Biochemist: A lone tryptophan sits near the end of our target, a DUF5615 domain-containing protein from Halobacteria, and the binder is a nanobody.

The target reads: MSYRVLVGENLDPQTALFLRNRGHDALHVSEVLGSGTEDDAIAKYAREQEYVILTNDRDFVALERTHELKVVLATDNDMPAHEIANTVDELAELVPESTDLGRVTWV

The starting nanobody reads: QVQLQESGGGLVQAGGSLRLSCAASGSIFSITGMGWYRQAPGKQREFVAISGARRTLYAGSVKGRFTISRDNAKNTVYLQMNSLEPEDTAVYYCNVVTRYTSYWGQGTQVTVSA

Predicted complex (target, then binder):
């Protein structure tokens, strides 16, 4: 199965490329919203387009306006883009329906 | 033909602990993951924890309180649930993922009283 993934601006854009290469519908925020886009706009876009958010930004997860989203939180800030993508790919293999994810999933 | 035998559910006070187990038997091959989902009354089923080939993954709501482990020789997965809260009350379902399909247990009730 594949996920629809919106990769947060603090993560390497290569993460989205690696995810697309594995068959996911993945975009980096900069590809659709431009750099410096406010968190409210990012959350609105993800909600409207039904993306799971992939981010390392714990403050983003804490925002009240993100409570309706499915967020995958990358907890190791030193993890390279291909390892983040491998982890998300394994998550999608083991949990085929992203609707079964809770509000936050730690990877 | 795969059979899943779940056990370990029950009633416990908040702050308590339970240990769930699920043994898979039958024509089992190519297991890639073993884990747990839960469904509370009136809510959608949600992922809790799964032990994959390379990684163990947890829902954020249980991280640090629940620990998943496997005994691959017995095709058995365990869920140690500590610091239980009333919000953990649900039917917990064993899930076994193979290369070809997944299998679901019939569920075990966990009830956490305040």
């Amino acid at each position: 199965m594949s996920y629809r993934v919106l990769v947060g601006e603090n993560l390497d854009p290569q993460t989205a490329l690696f995810l697309r290469n594995r068959g996911h519908d993945a975009l980096h925020v900069s590809e659709v919203l431009g750099s410096g886009t406010e968190d409210d706009a990012i959350a609105k876009y993800a909600r409207e387009q039904e993306y799971v958010i992939l981010t390392n930004d714990r403050d983003f997860v804490a925002l009240e306006r993100t409570h309706e989203l499915k967020v995958v939180l990358a907890t190791d800030n030193d993890m390279p883009a291909h390892e983040i993508a491998n982890t998300v790919d394994e998550l999608a293999e083991l949990v085929p329906e992203s609707t079964d994810l809770g509000r936050v999933t730690w990877v | 033909q795969v059979q899943l035998q779940e056990s370990g559910g029950g009633l416990v006070q908040a702050g308590g602990s339970l240990r769930l187990s699920c043994a898979a038997s039958g024509s089992i091959f190519s297991i890639t993951g073993m884990g747990w989902y839960r469904q509370a009354p009136g809510k959608q089923r949600e992922f809790v924890a799964i032990s994959g080939a390379r990684r163990t993954l947890y829902a954020g709501s249980v991280k640090g309180r629940f620990t998943i482990s496997r005994d691959n020789a017995k095709n058995t997965v365990y869920l140690q649930m500590n610091s239980l809260e009333p919000e953990d009350t649900a039917v917990y379902y064993c899930n076994v993922v193979t290369r070809y399909t997944s299998y679901w247990g019939q569920g075990t009730q966990v009830t956490v009283s305040a």

Numbering runs sequentially along each chain, without an antibody scheme. Where do they meet?

Structural biologist: All structures and outcomes here are computed, not measured. The tryptophan, target Trp106, lies on a strand beside the nanobody's framework. More framework meets the target loop around Asp100, while CDR2 faces a helix bearing Glu90 and Leu94.

Biochemist: We begin with I50V and G52S in CDR2. What happens?

Structural biologist: Predicted binding is about the same. Binder Val50 keeps isoleucine's contact with target Leu94 and adds Val95, while Ser52 rests on Leu94, which glycine only grazed. Binder Arg54 loses a backbone hydrogen bond to target Glu90. The start remains the working design.

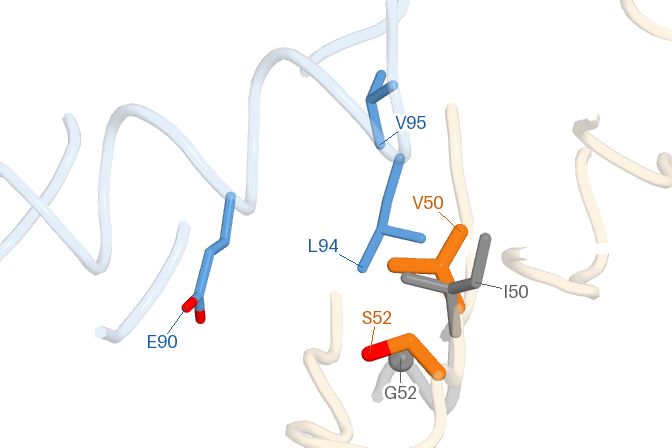
I50V and G52S near target Glu90, Leu94 and Val95, with old side chains gray, new ones orange and target residues blue. Here and below, any dashes link polar atoms that lie close in one sampled model; the text counts only contacts that most of the models share.

Biochemist: And G52Y, A53D, R55Y and A59S, all in CDR2?

Structural biologist: That variant is predicted to bind much worse and is dropped. It has no reliable pose. Removing binder Arg55's salt bridges to target Glu83 and Glu90 while adding an acid nearby could be unfavorable, but the four edits cannot be separated.

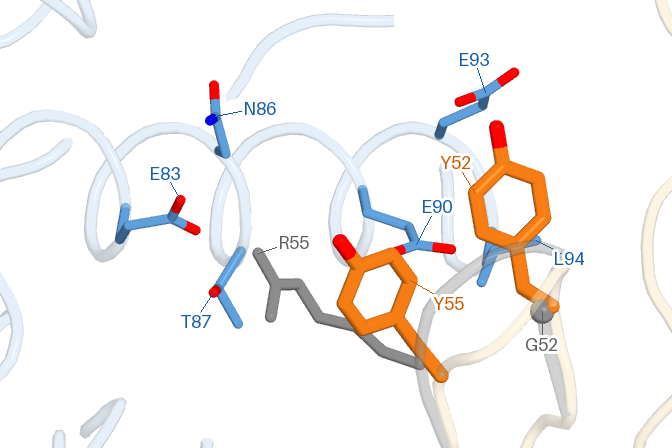
R55Y and G52Y laid onto the earlier pose, near target Glu83, Thr87, Glu90 and Leu94.

Biochemist: What about T32K in CDR1 with A59T in CDR2?

Structural biologist: The pair is predicted to bind better and enters the working design. Binder Thr32 only brushed target Leu94, whereas the longer, positive lysine forms a salt bridge with Glu93. Binder Thr59 hydrogen-bonds to the backbone of target Val104, which alanine hardly reached. Either could explain the gain.

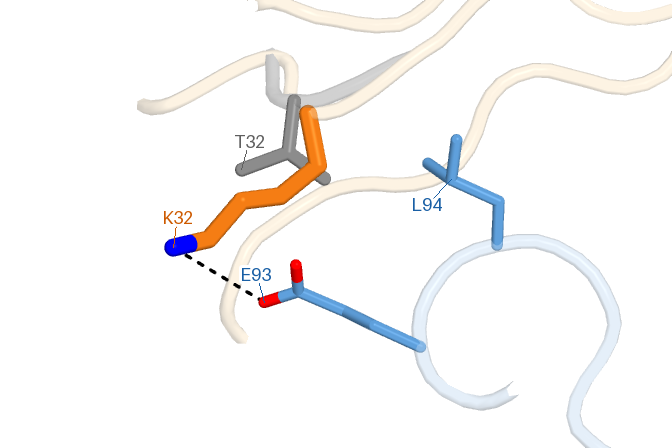
T32K beside target Glu93 and Leu94.

Biochemist: How do K32R, G33S, Y58P and T59I fare?

Structural biologist: Much worse binding is predicted, so they are discarded. No dependable pose emerges. Binder Tyr58 shared a backbone hydrogen bond with target Trp106, and proline has no amide hydrogen to donate; isoleucine also lacks Thr59's hydroxyl. Both are possible causes.

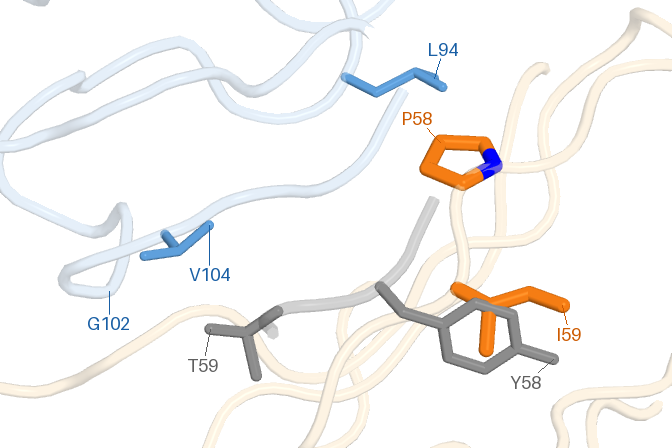
T59I and Y58P laid onto the earlier pose, near target Leu94, Gly102 and Val104.

Biochemist: What does R55T do alone?

Structural biologist: It leaves predicted binding essentially unchanged and is not kept. Binder Arg55's two salt bridges go, but threonine still packs against target Thr87 and makes two hydrogen bonds to Glu90, one involving backbone. These apparently compensate.

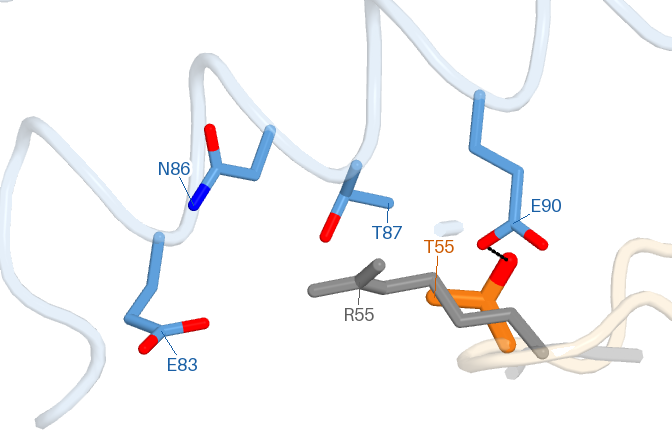
R55T near target Glu83, Thr87 and Glu90.

Biochemist: Next come G33I, G52S, L57E and T59I.

Structural biologist: Together they are predicted to bind far worse, and we leave them behind. The pose is uncertain. Binder Leu57 lay against target Leu91 and Val107, a greasy patch that may disfavor glutamate, though other edits could be responsible.

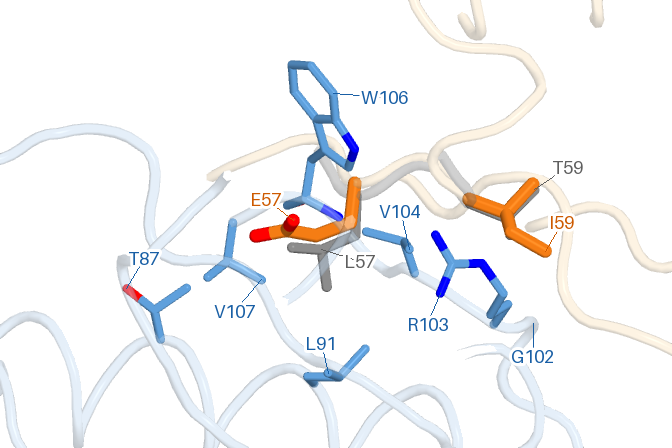
L57E and T59I laid onto the earlier pose, near target Leu91, Val104, Trp106 and Val107.

Biochemist: And A53L with R54Q in CDR2?

Structural biologist: The prediction is a tie, so the working design stands. Binder Gln54 keeps arginine's backbone hydrogen bond to target Glu90, and Leu53 makes one where alanine had little contact. Such bonds may depend more on loop shape than on side chains.

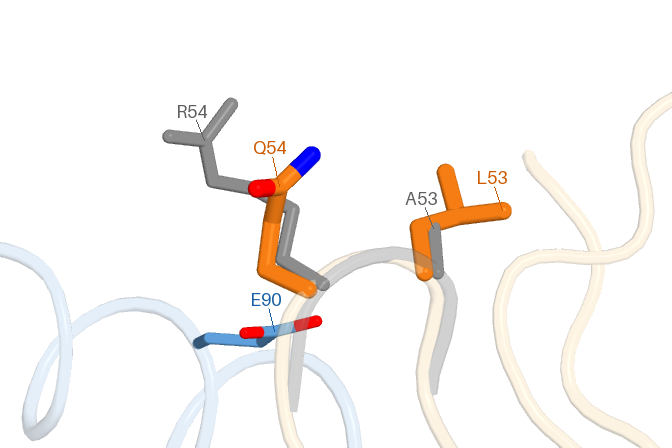
R54Q and A53L beside target Glu90.

Biochemist: What of R54G, R55K and L57A, plus S102R in CDR3?

Structural biologist: This set is predicted to bind better and is carried forward. Binder Ser102 had no lasting contact, but arginine hydrogen-bonds to the backbone of target Glu93 and Leu94 and lies against Pro96. The three CDR2 positions all loosen their contacts, including those with target Glu90. That suggests Arg102 supplies the gain, although it is never tested alone.

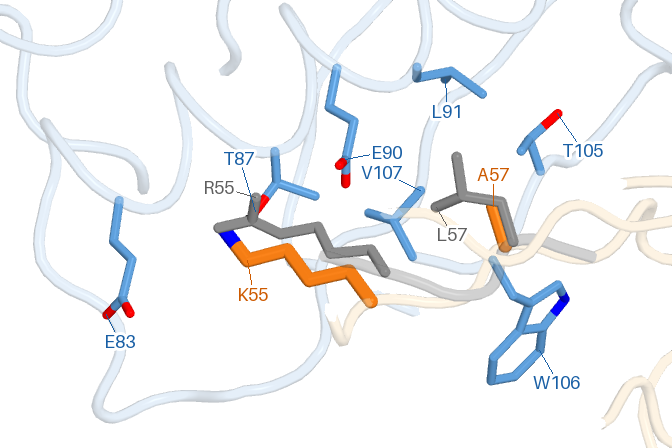
R55K and L57A near target Glu83, Thr87, Glu90, Leu91 and Val107.

Biochemist: Suppose the only edit is G52D?

Structural biologist: Predicted binding becomes much worse, so glycine stays. Binder Asp52 presses on target Leu94, and Lys55 gains a salt bridge to Glu90. However, binder Ala53 and Arg102 lose hydrogen bonds to target Glu90 and Glu93, respectively. An acid probably fits poorly beside a leucine and a glutamate.

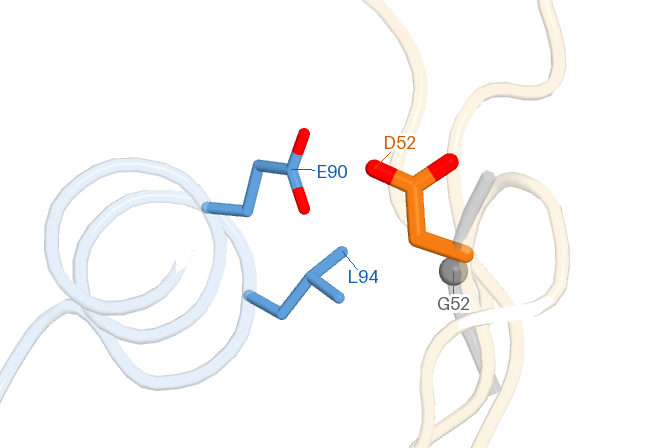
G52D beside target Glu90 and Leu94.

Biochemist: How about A57S with R102K?

Structural biologist: They are predicted to bind much worse and are not retained. Binder Ser57 skims the target as alanine did. Lys102 still meets target Pro96 but loses both backbone hydrogen bonds. Arginine's branched tip can donate to neighboring carbonyls at once, so positive charge alone seems insufficient.

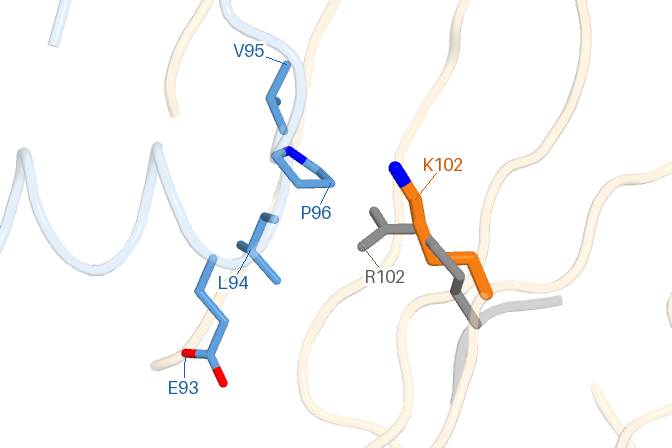
R102K near target Glu93, Leu94, Val95 and Pro96.

Biochemist: What does K55T bring this round?

Structural biologist: It is predicted to bind better and joins the working design. Binder Lys55 hardly engaged the helix; threonine packs against target Thr87 and Glu90 and hydrogen-bonds twice to Glu90. Binder Gly54 gains a backbone bond there too. Threonine earlier only matched arginine, but here it replaces a loosely held lysine in an altered loop, which may explain the difference.

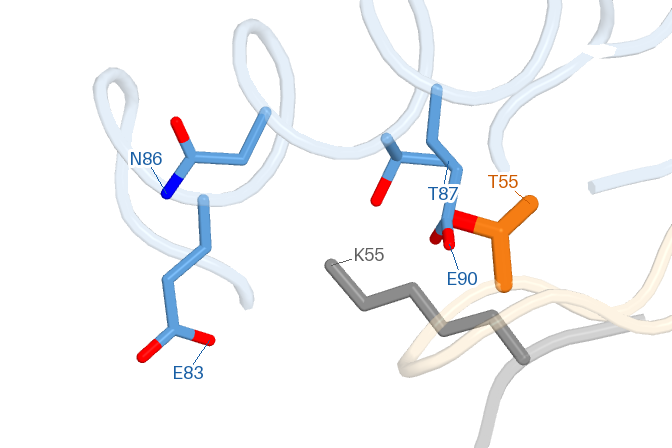
K55T near target Glu83, Thr87 and Glu90.

Biochemist: And G52L?

Structural biologist: Leucine is predicted to bind far worse, and glycine remains. It packs against target Glu90 and Leu94, but binder Ala53 and Gly54 both lose their backbone hydrogen bonds to Glu90. The added bulk likely pushes the loop off the helix.

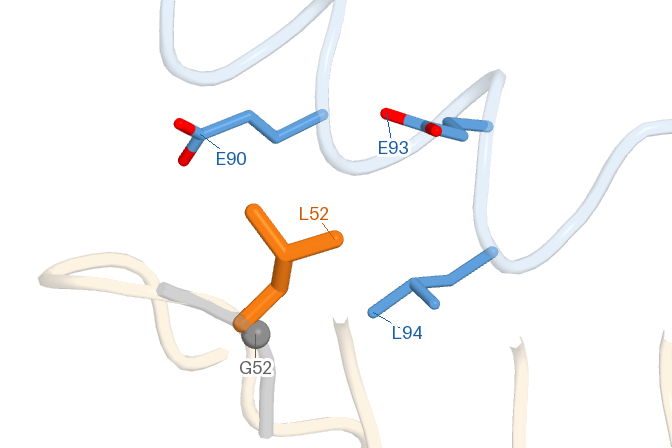
G52L near target Glu90, Glu93 and Leu94.

Biochemist: What happens with I50W and G52R?

Structural biologist: We get much worse predicted binding and keep neither. Binder Trp50 trades isoleucine's contact with target Val95 for Glu90, and Arg52 forms a salt bridge with Glu93. Yet binder Ala53 loses its Glu90 bond, and Phe47 loses packing on target Asp100 and Thr105. Crowding is a plausible cause.

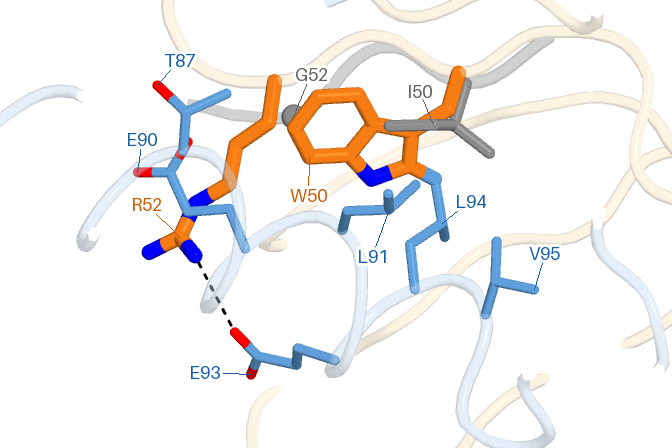
I50W and G52R near target Glu90, Leu91, Glu93, Leu94 and Val95.

Biochemist: How does Y58V in CDR2 compare?

Structural biologist: It is predicted to bind about equally well and is not adopted. Binder Val58 keeps tyrosine's backbone hydrogen bond with target Trp106, so the ring appears dispensable.

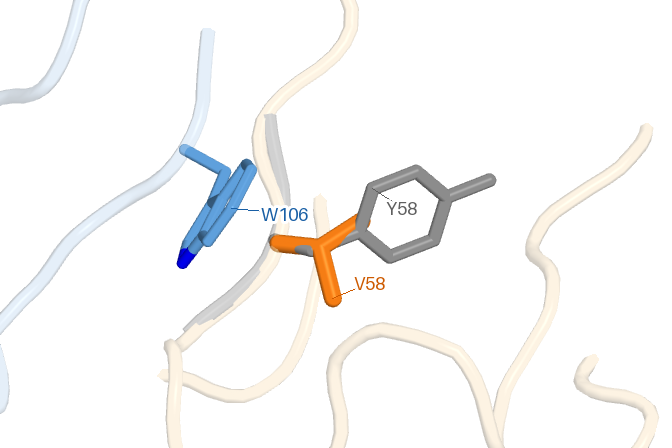
Y58V beside target Trp106.

Biochemist: And N95Y in CDR3?

Structural biologist: Predicted binding holds level, so asparagine stays. Binder Tyr95 hydrogen-bonds to the backbone of target Leu94, which asparagine scarcely reached. Binder Phe47 and Ile50 lose some packing, perhaps cancelling the benefit.

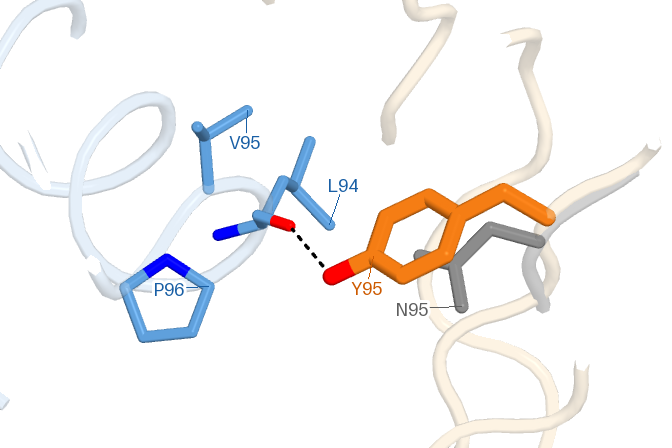
N95Y near target Leu94, Val95 and Pro96.

Biochemist: What about G33A, I50V, G54P and Y58H?

Structural biologist: The combination is predicted to bind much worse and is set aside. Binder Ala33 and His58 add packing on target Leu94 and Trp106, respectively. But binder Pro54, lacking an amide hydrogen, loses glycine's bond to target Glu90, and Val50 no longer reaches Leu91 or Val95. No single edit can be blamed.

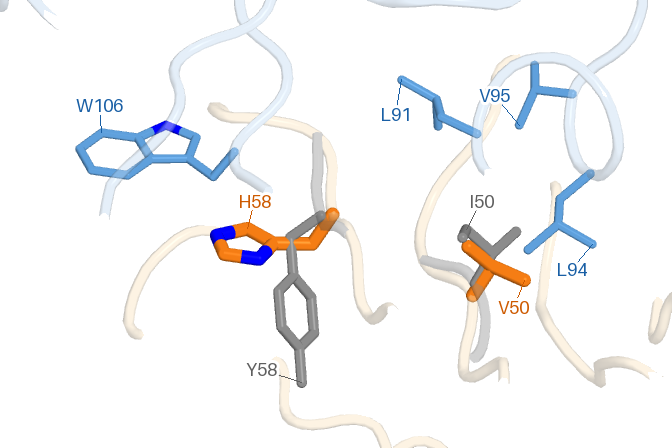
Y58H and I50V near target Leu91, Leu94, Val95 and Trp106.

Biochemist: And G33R in CDR1?

Structural biologist: Far worse binding is predicted, so it is not kept. Binder Gly33 sat just within reach of target Leu94, and arginine yields no trustworthy pose. Every variant replacing this glycine fares badly, suggesting limited room or a backbone that needs glycine, though only arginine is tested alone.

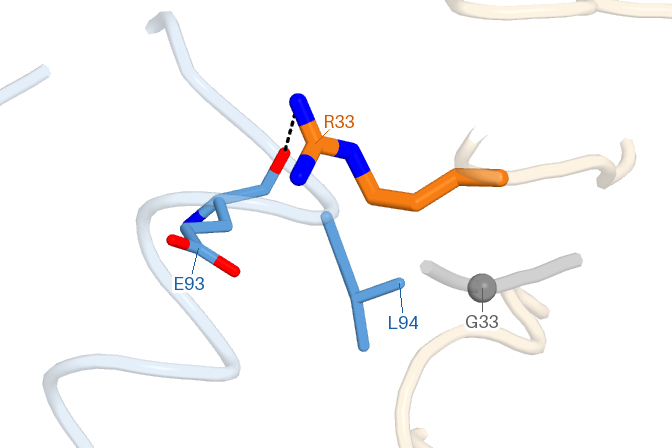
G33R near target Glu93 and Leu94.

Biochemist: Which design comes out best overall?

Structural biologist: The working design reached with K55T. Relative to the start, it carries T32K, R54G, R55T, L57A, A59T and S102R. It is predicted to bind much better, with a confidently modelled interface.

Its sequence is: QVQLQESGGGLVQAGGSLRLSCAASGSIFSIKGMGWYRQAPGKQREFVAISGAGTTAYTGSVKGRFTISRDNAKNTVYLQMNSLEPEDTAVYYCNVVTRYTRYWGQGTQVTVSA

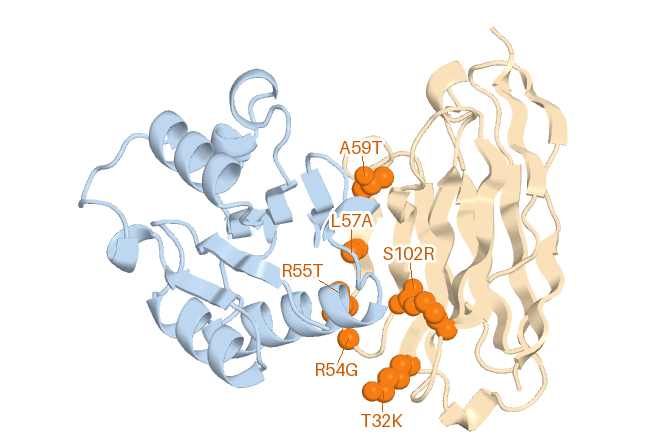
The final complex, with the target pale blue, the binder pale orange and side chains that differ from the start as orange spheres.

Biochemist: So what does this target want from a binder?

Structural biologist: The predictions favor hydrophobic packing ringed by hydrogen bonds. Binder Ile50 covers target Leu91, Leu94 and Val95, aromatic Phe47 lies on Val95 and Leu101, and Arg45 pairs with Asp100. The backbones of binder residues 58 and 60 bond to target Trp106 and Val104.

Along the helix, target Glu90 suits the backbone of binder residues 53 to 55, with threonine or, in the earlier loop, arginine at 55. Lysine at binder 32 complements target Glu93, and arginine appears preferable to lysine at binder 102 for reaching the helix backbone.

The predictions also favor glycine at binder 33 and very little bulk at 52, where serine is tolerated alongside I50V but aspartate and leucine are not. On weaker evidence from combined edits, they argue against proline at binder 54 or 58, glutamate at 57 and tryptophan at 50. Avoid adding a contact at the expense of the backbone bonds around it.